Interviewer: The target is a 4Fe-4S Mo/W bis-MGD-type domain-containing protein from Bacillota, possibly a single domain of it: MTCIVCPNGCRLTVTGTGENIQVEGALCKKGIDFAVNELTRPMRSLTSTVRTVFPDMPRLPVKTRGEIPKGNMLDAMKIIRRALVTERLKTGDVVIKDVFGTDIVATATM

The starting binder is a 113-residue nanobody: QVQLVESGGGLVQPGRSLRLSCAASGYDISDDYMAWYRQAPGKQRELVASIDYLLKTLYADSVKGRFTISRDNGKNTVYLQMNSLKPEDTAVYYCNVIGTDYWGQGTQVTVSS

Co-folded model of the target and the binder:
């Protein structure tokens, strides 16, 4: 692949997967980061709160069960902000299904 | 300072209607879930209806088909139209911004012969 971070246009050779990615041909760290991002797509976990109808617990803490793409973090937060919990839940219960490839689950019992 | 002020409660006979209003000041309700709760003597406060900023509504089973929640963001106000009132609807009705401690003082609704 060709690095587009700077005018040099380094020709990059990338081998391996996951944590074993090797990048050759980069003249700078930015070229290495570019190659890793293009192949691995950074994944992140998220913690937040969801509104509830229960006066004793107006907000329920939640997290992603797995991880989501870094580029979807803001959209995931919007989905979480718009959700409403209307039933009592336990730690681990699914609050929102399938948000960018993972469920959002409760981290407290109510 | 955030204030929610309920009005429109009163004493009515069974089968009649009332319309409650909740006027908010110091807080723009346009982007929030708004809700009506009620509390009868000796009972816990319970959700009656909620409405989100896209006008999607939720109702307690006991009021479905009889009560309608609505909002007018231009007036920063939420309404509850209560039709076909029954004695079990007797309670103090409270307005709330869901997910917050912002509550009104309540308005009494009494349904009795």
């Amino acid at each position: 692949m060709t690095c587009i971070v700077c005018p040099n246009g380094c020709r990059l050779t990338v081998t391996g997967t996951g944590e074993n990615i090797q990048v050759e041909g980069a003249l700078c760290k930015k070229g290495i980061d570019f190659a890793v991002n293009e192949l691995t797509r950074p994944m992140r976990s998220l913690t937040s709160t969801v509104r509830t109808v229960f006066p004793d617990m107006p907000r329920l803490p939640v997290k992603t069960r797995g991880e989501i793409p870094k580029g979807n973090m803001l959209d995931a937060m919007k989905i979480i902000r718009r959700a409403l919990v209307t039933e009592r839940l336990k730690t681990g219960d699914v609050v929102i299904k399938d948000v960018f490839g993972t469920d959002i689950v409760a981290t407290a019992t109510m | 300072q955030v204030q929610l002020v309920e009005s429109g409660g009163g004493l009515v006979q069974p089968g009649r209607s009332l319309r409650l209003s909740c006027a908010a000041s110091g807080y723009d309700i346009s982007d929030d879930y708004m809700a009506w709760y009620r509390q009868a003597p000796g009972k816990q406060r319970e959700l009656v209806a909620s409405i989100d900023y896209l006008l999607k509504t939720l109702y307690a089973d006991s009021v479905k088909g009889r009560f309608t929640i609505s909002r007018d963001n231009g007036k920063n106000t939420v309404y509850l139209q209560m039709n076909s009132l029954k004695p079990e609807d007797t309670a103090v009705y409270y307005c709330n911004v869901i997910g917050t401690d912002y509550w009104g003082q309540g308005t009494q609704v009494t349904v009795s012969s």

Where do they meet?

Designer: The site centers on the target's R51, R59, R81 and R82, with nonpolar surface from V53, P55 and L84. Numbering is sequential along each chain, with no antibody scheme. All structures and outcomes here are computed rather than measured, each effect coming from a comparison of predicted interfaces.

In the binder's CDR1 loop, D32 forms a salt bridge with target R51, while Y33 lies against R51, R82 and L84. Binder Y53 in CDR2 meets target R82, and I98 in CDR3 meets R51 and L84. The binder's framework residues Y37, L47 and W103 cover target V53 and P55.

Interviewer: Besides D32's bridge to target R51, CDR3's T100 grazes target P58. Evaluate D32V with T100S: better binder, worse binder, or equivalent?

Designer: A worse binder, as predicted, with no reliable placement on the target. Valine cannot keep the salt bridge, which is a plausible cause, but the two changes are not separated.

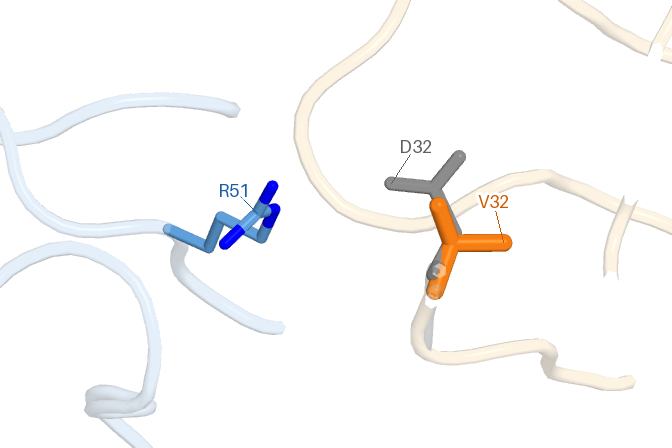
D32V beside target R51, with the old side chain gray, the new one orange and target residues blue. Throughout, dashed lines are the polar contacts of just the one model drawn; the text counts only contacts that most of the models share.

Interviewer: Binder I98 rests against target R51 and L84. Should I98F go into the affinity-maturation round?

Designer: No; it is predicted to undermine binding severely. No convincing complex emerges, perhaps because the rigid ring cannot fit where isoleucine does.

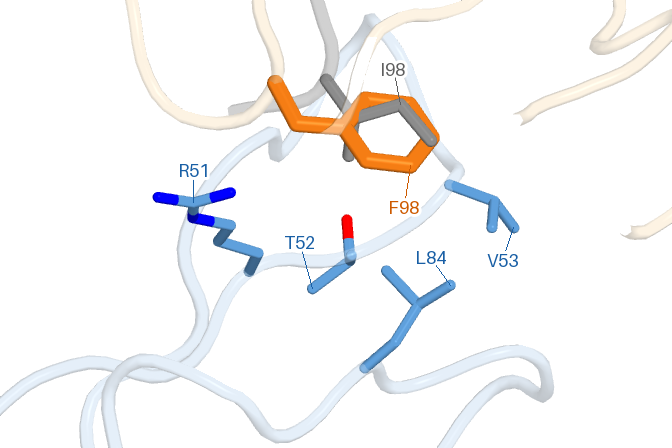
I98F among target R51, T52, V53 and L84.

Interviewer: Binder Y53 leans on target R82 and hydrogen-bonds to it. Up, down, or flat: binding after Y53Q?

Designer: Up, in the prediction, so this becomes the baseline. Glutamine only brushes R82, and binder Y37 stops packing against target V53. Those contacts do not explain the gain.

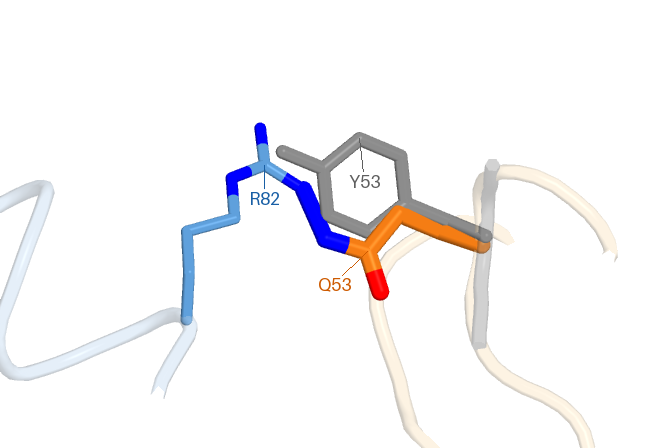
Y53Q next to target R82.

Interviewer: In CDR2, S50 just reaches target L84, and L54 has no consistent partner. S50H with L54D: keep or toss, binding-wise?

Designer: Keep; predicted binding improves, and both join the baseline. Histidine settles against target L84, and aspartate forms a salt bridge with R82. Binder D31 also gains a backbone hydrogen bond to target R51 and a salt bridge with R81. Fuller packing and complementary charge could both help, so neither change gets sole credit.

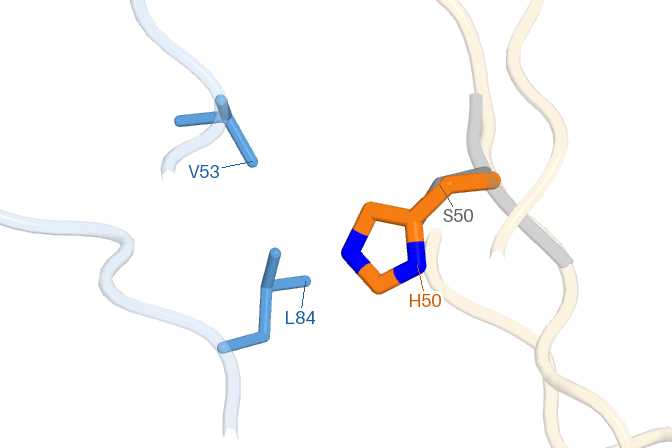
S50H with target V53 and L84.

Interviewer: In this baseline, binder Q53 lies against target R82. Does Q53F make a better, worse or equivalent binder?

Designer: About equivalent in modelled binding, so glutamine stays. Phenylalanine also rests on R82, which may make it an adequate substitute, although binder D31 loses its bridge to target R81.

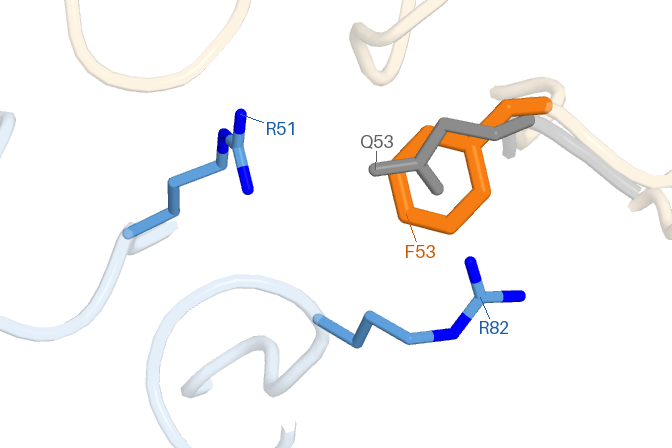
Q53F near target R51 and R82.

Interviewer: CDR3's G99 makes a backbone hydrogen bond to target R59. Does G99Q belong in affinity maturation?

Designer: No; computed binding suffers badly, and the binder cannot be placed with confidence. The loop may need glycine's small size or its unusual backbone freedom to approach R59.

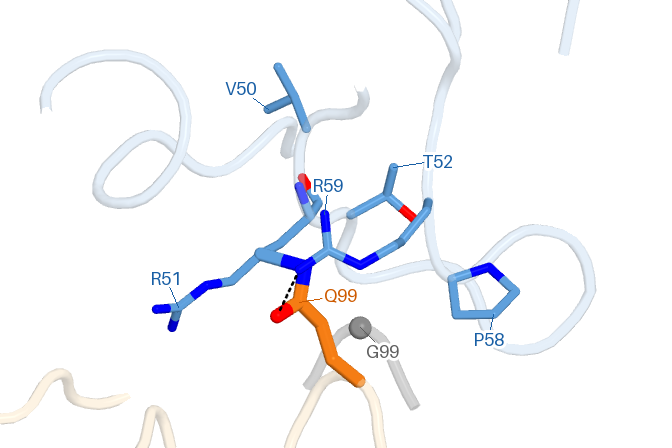
G99Q amid target R51, P58, R59 and their neighbors.

Interviewer: Binder Q53 contacts target R82, and I98 now rests mainly on target R51. Is binding up, down, or flat after Q53K with I98L?

Designer: Far down, by prediction. Lysine touches R82 but sets two positive charges side by side, while leucine meets target L84 instead of R51. Binder D31 loses its backbone hydrogen bonds to target R51 and R81, plus its salt bridge. Repulsion, altered shape or both could be responsible.

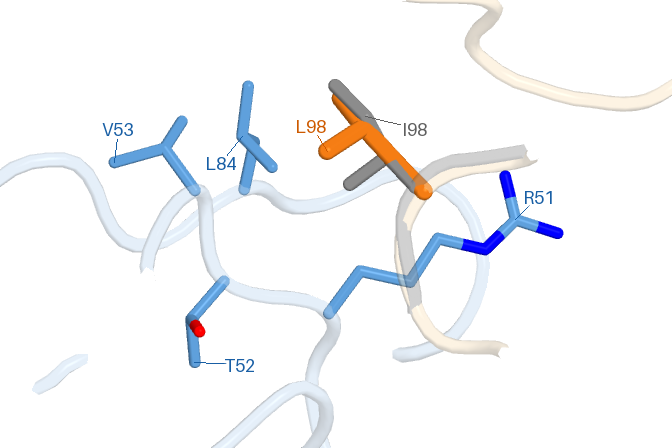
I98L with target R51, T52, V53 and L84.

Interviewer: Binder Y33 spans target R51, R82 and L84 and hydrogen-bonds to R82's backbone. Y33D: keep or toss?

Designer: Toss; modelled binding worsens greatly. Aspartate touches R51 and forms a salt bridge with it, but gives up R82 and L84, and binder D31 loses its bonds to target R51 and R81. Even at this positive site, an added charge pair apparently cannot replace the ring's broad coverage.

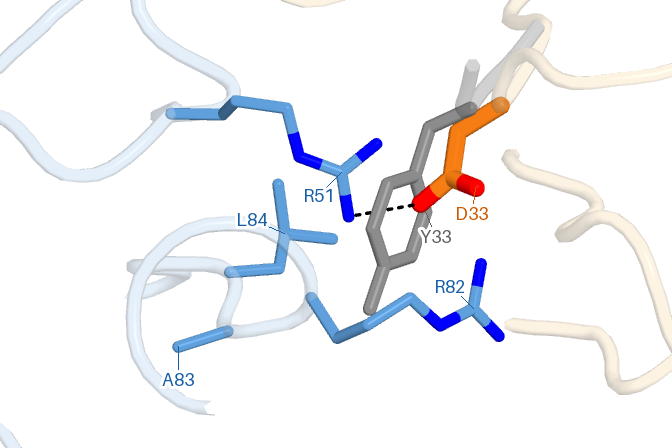
Y33D facing target R51, R82, A83 and L84.

Interviewer: Take that same tyrosine along with binder D54, which bridges to target R82. Evaluate Y33L with D54Q: better, worse, or equivalent?

Designer: A much worse binder is predicted. Leucine retains target R51 and L84 but misses R82, and neutral glutamine only skims that arginine. Binder D31 loses the same bonds again. Both changes loosen contact with R82, a likely cause, though their shares are unknown.

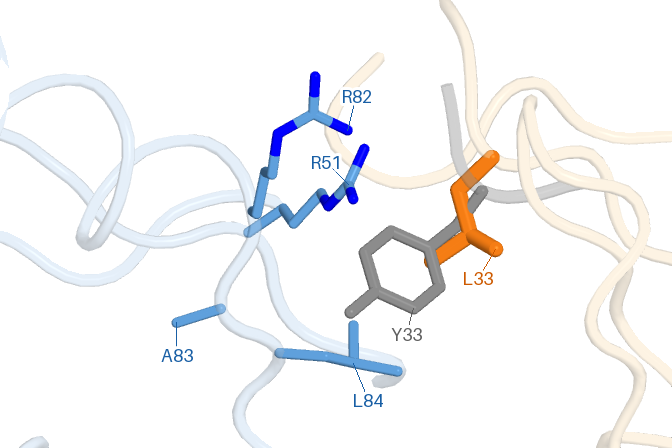
Y33L alongside target R51, R82, A83 and L84.

Interviewer: Should D54R alone, at the binder position that pairs with target R82, go forward for maturation?

Designer: No; it is expected to weaken binding. The salt bridge gives way to two arginines close together, which probably repel. Binder Q53 also comes off R82, and D31 loses its bridge to target R81.

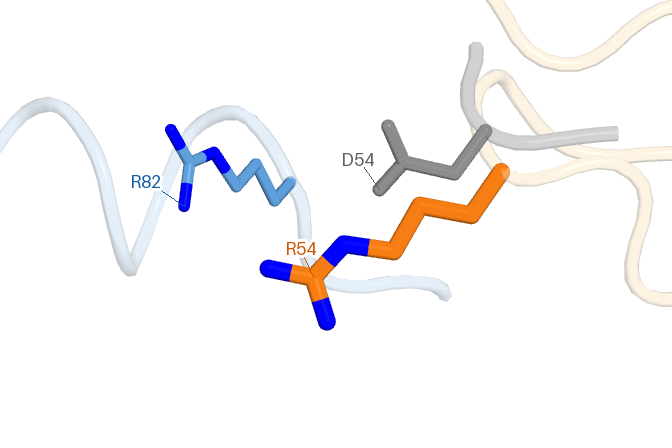
D54R beside target R82.

Interviewer: Back to binder Q53, lying along target R82. Up, down, or flat with Q53V?

Designer: Predicted binding is down. Valine scarcely reaches R82, and the bridge from binder D31 to target R81 disappears. Phenylalanine loses that bridge too without a clear penalty, so valine's short, branched shape is the likelier problem.

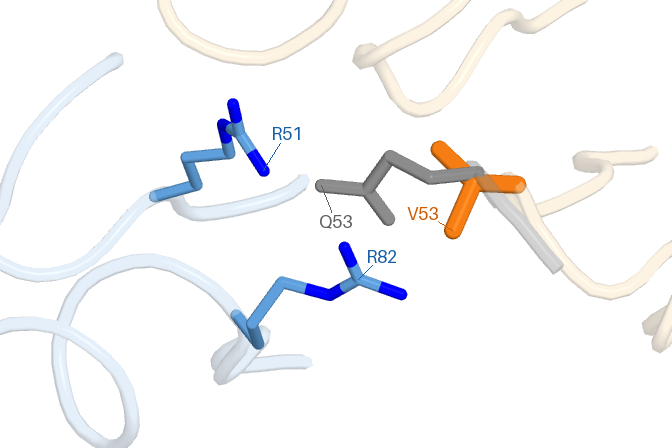
Q53V with target R51 and R82.

Interviewer: Binder I98 sits against target R51. I98G: keep or toss, binding-wise?

Designer: Toss; computed binding falls sharply, and no dependable arrangement appears. Removing the side chain presumably takes away packing and may leave CDR3 too flexible, with two glycines in a row.

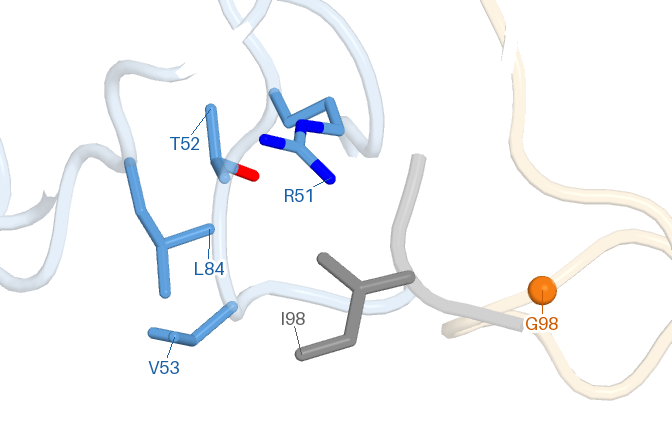
I98G near target R51, T52, V53 and L84.

Interviewer: I98V trims one carbon from that same contact with target R51. Better binder, worse binder, or equivalent?

Designer: Far worse, according to the prediction. Valine still touches R51, but binder D31 loses its backbone hydrogen bond to that residue. The contacts only partly explain so large a drop, which suggests that isoleucine's exact shape matters.

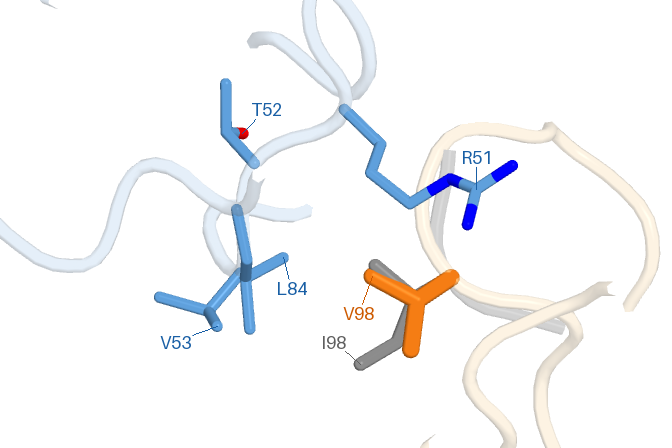
I98V among target R51, T52, V53 and L84.

Interviewer: With binder I98 on target R51 and T100 lightly touching target P58, should I98Y with T100K enter the maturation round?

Designer: No; the pair is predicted to damage binding heavily, leaving no trustworthy binding position. Tyrosine may fit poorly, as phenylalanine seems to, but lysine also adds positive charge near an arginine-rich surface. Either could contribute.

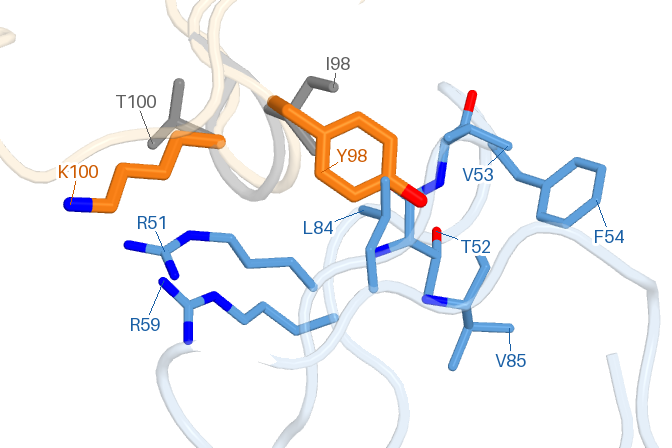
I98Y and T100K laid onto the earlier design's pose, with target residues including R51, V53, R59 and L84.

Interviewer: CDR2's L58 touches target T86 in the starting design but has no stable contact in the baseline. Up, down, or flat: binding after L58N?

Designer: Up, as modelled, and N58 joins the baseline. Asparagine has no lasting target contact either, so contacts leave the gain unexplained. A polar residue may simply suit this spot better.

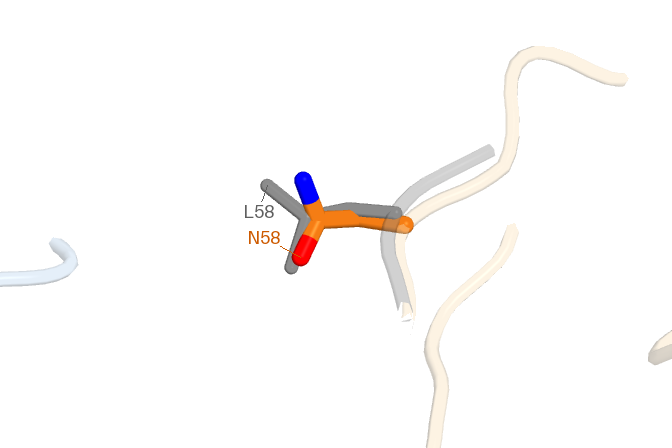
L58N, with no target residue near enough to be drawn.

Interviewer: Binder G99 still has its backbone hydrogen bond to target R59. G99F: keep or toss?

Designer: Toss; expected binding is much weaker, and the binder's placement becomes uncertain. As with glutamine, there may be no room for the side chain.

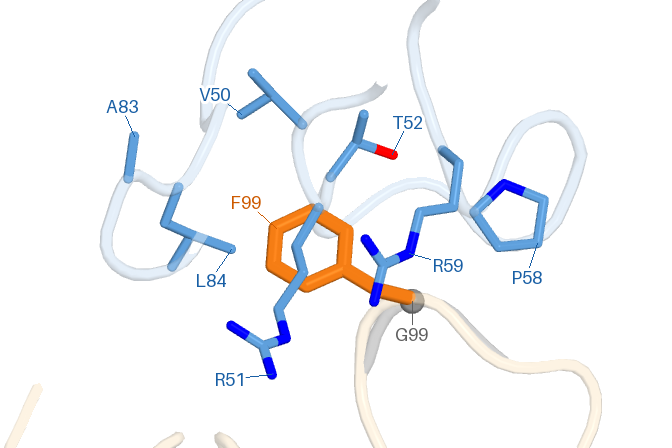
G99F overlaid on the earlier design's pose, with target residues including R51, P58 and R59.

Interviewer: CDR3's D101 makes no persistent contact with the target. Evaluate D101S: better, worse, or equivalent?

Designer: Roughly equivalent in predicted binding, so the baseline keeps D101. Serine finds no regular partner either, suggesting that this unpaired negative charge adds little.

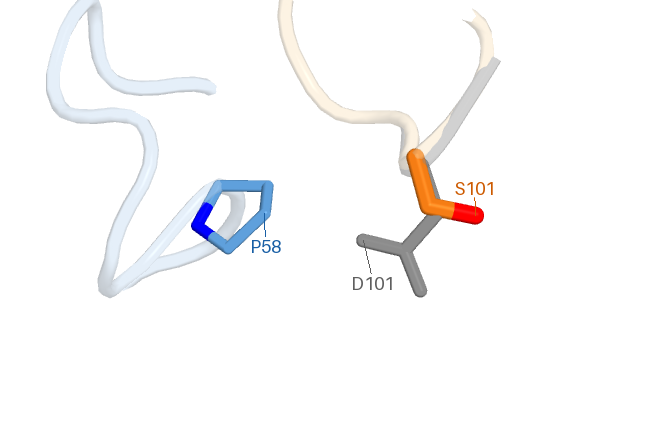
D101S with target P58.

Interviewer: And G99L, replacing the binder glycine whose backbone bonds to target R59? Should it go into maturation?

Designer: No; modelled binding drops steeply, with no credible docked structure. Polar, aromatic and aliphatic replacements all fare alike, pointing to a limit on space or backbone geometry.

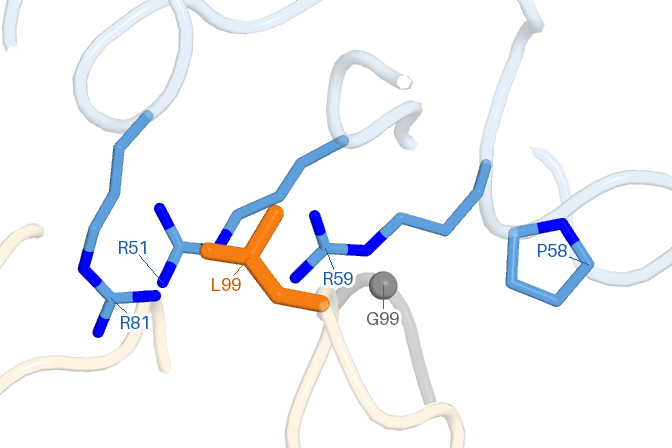
G99L placed on the earlier design's pose, near target R51, P58, R59 and R81.

Interviewer: Which design comes out best overall?

Designer: The one carrying S50H, Y53Q, L54D and L58N. It is predicted to bind far better than the start, with moderate confidence in its interface.

Its sequence is: QVQLVESGGGLVQPGRSLRLSCAASGYDISDDYMAWYRQAPGKQRELVAHIDQDLKTNYADSVKGRFTISRDNGKNTVYLQMNSLKPEDTAVYYCNVIGTDYWGQGTQVTVSS

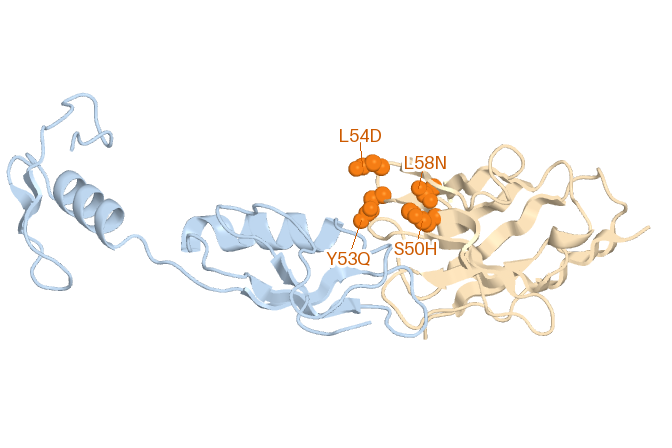
The whole final complex, with the target pale blue, the binder pale orange and side chains that differ from the start as orange spheres.

Interviewer: What does this target want from a binder?

Designer: The predictions favor acidic side chains placed where they can pair with target arginines: binder D31 with R81, D32 with R51 and D54 with R82. They also favor a closely fitted core, with binder Y33 across target R51, R82 and L84, isoleucine at 98 against R51 and L84, and glycine at 99 for the backbone bond to R59.

Around that core, binder H50 covers target L84, though its benefit appears only together with D54. Binder position 53 accepts glutamine or phenylalanine against target R82, and 58 prefers asparagine to leucine for unclear reasons. Framework Y37, L47 and W103 hold target V53 and P55, but no design tests them.

The predictions argue against positive charge facing target R82, a short branched residue at binder position 53, giving up the tyrosine at 33, resizing the isoleucine at 98, or adding a sizeable side chain at 99.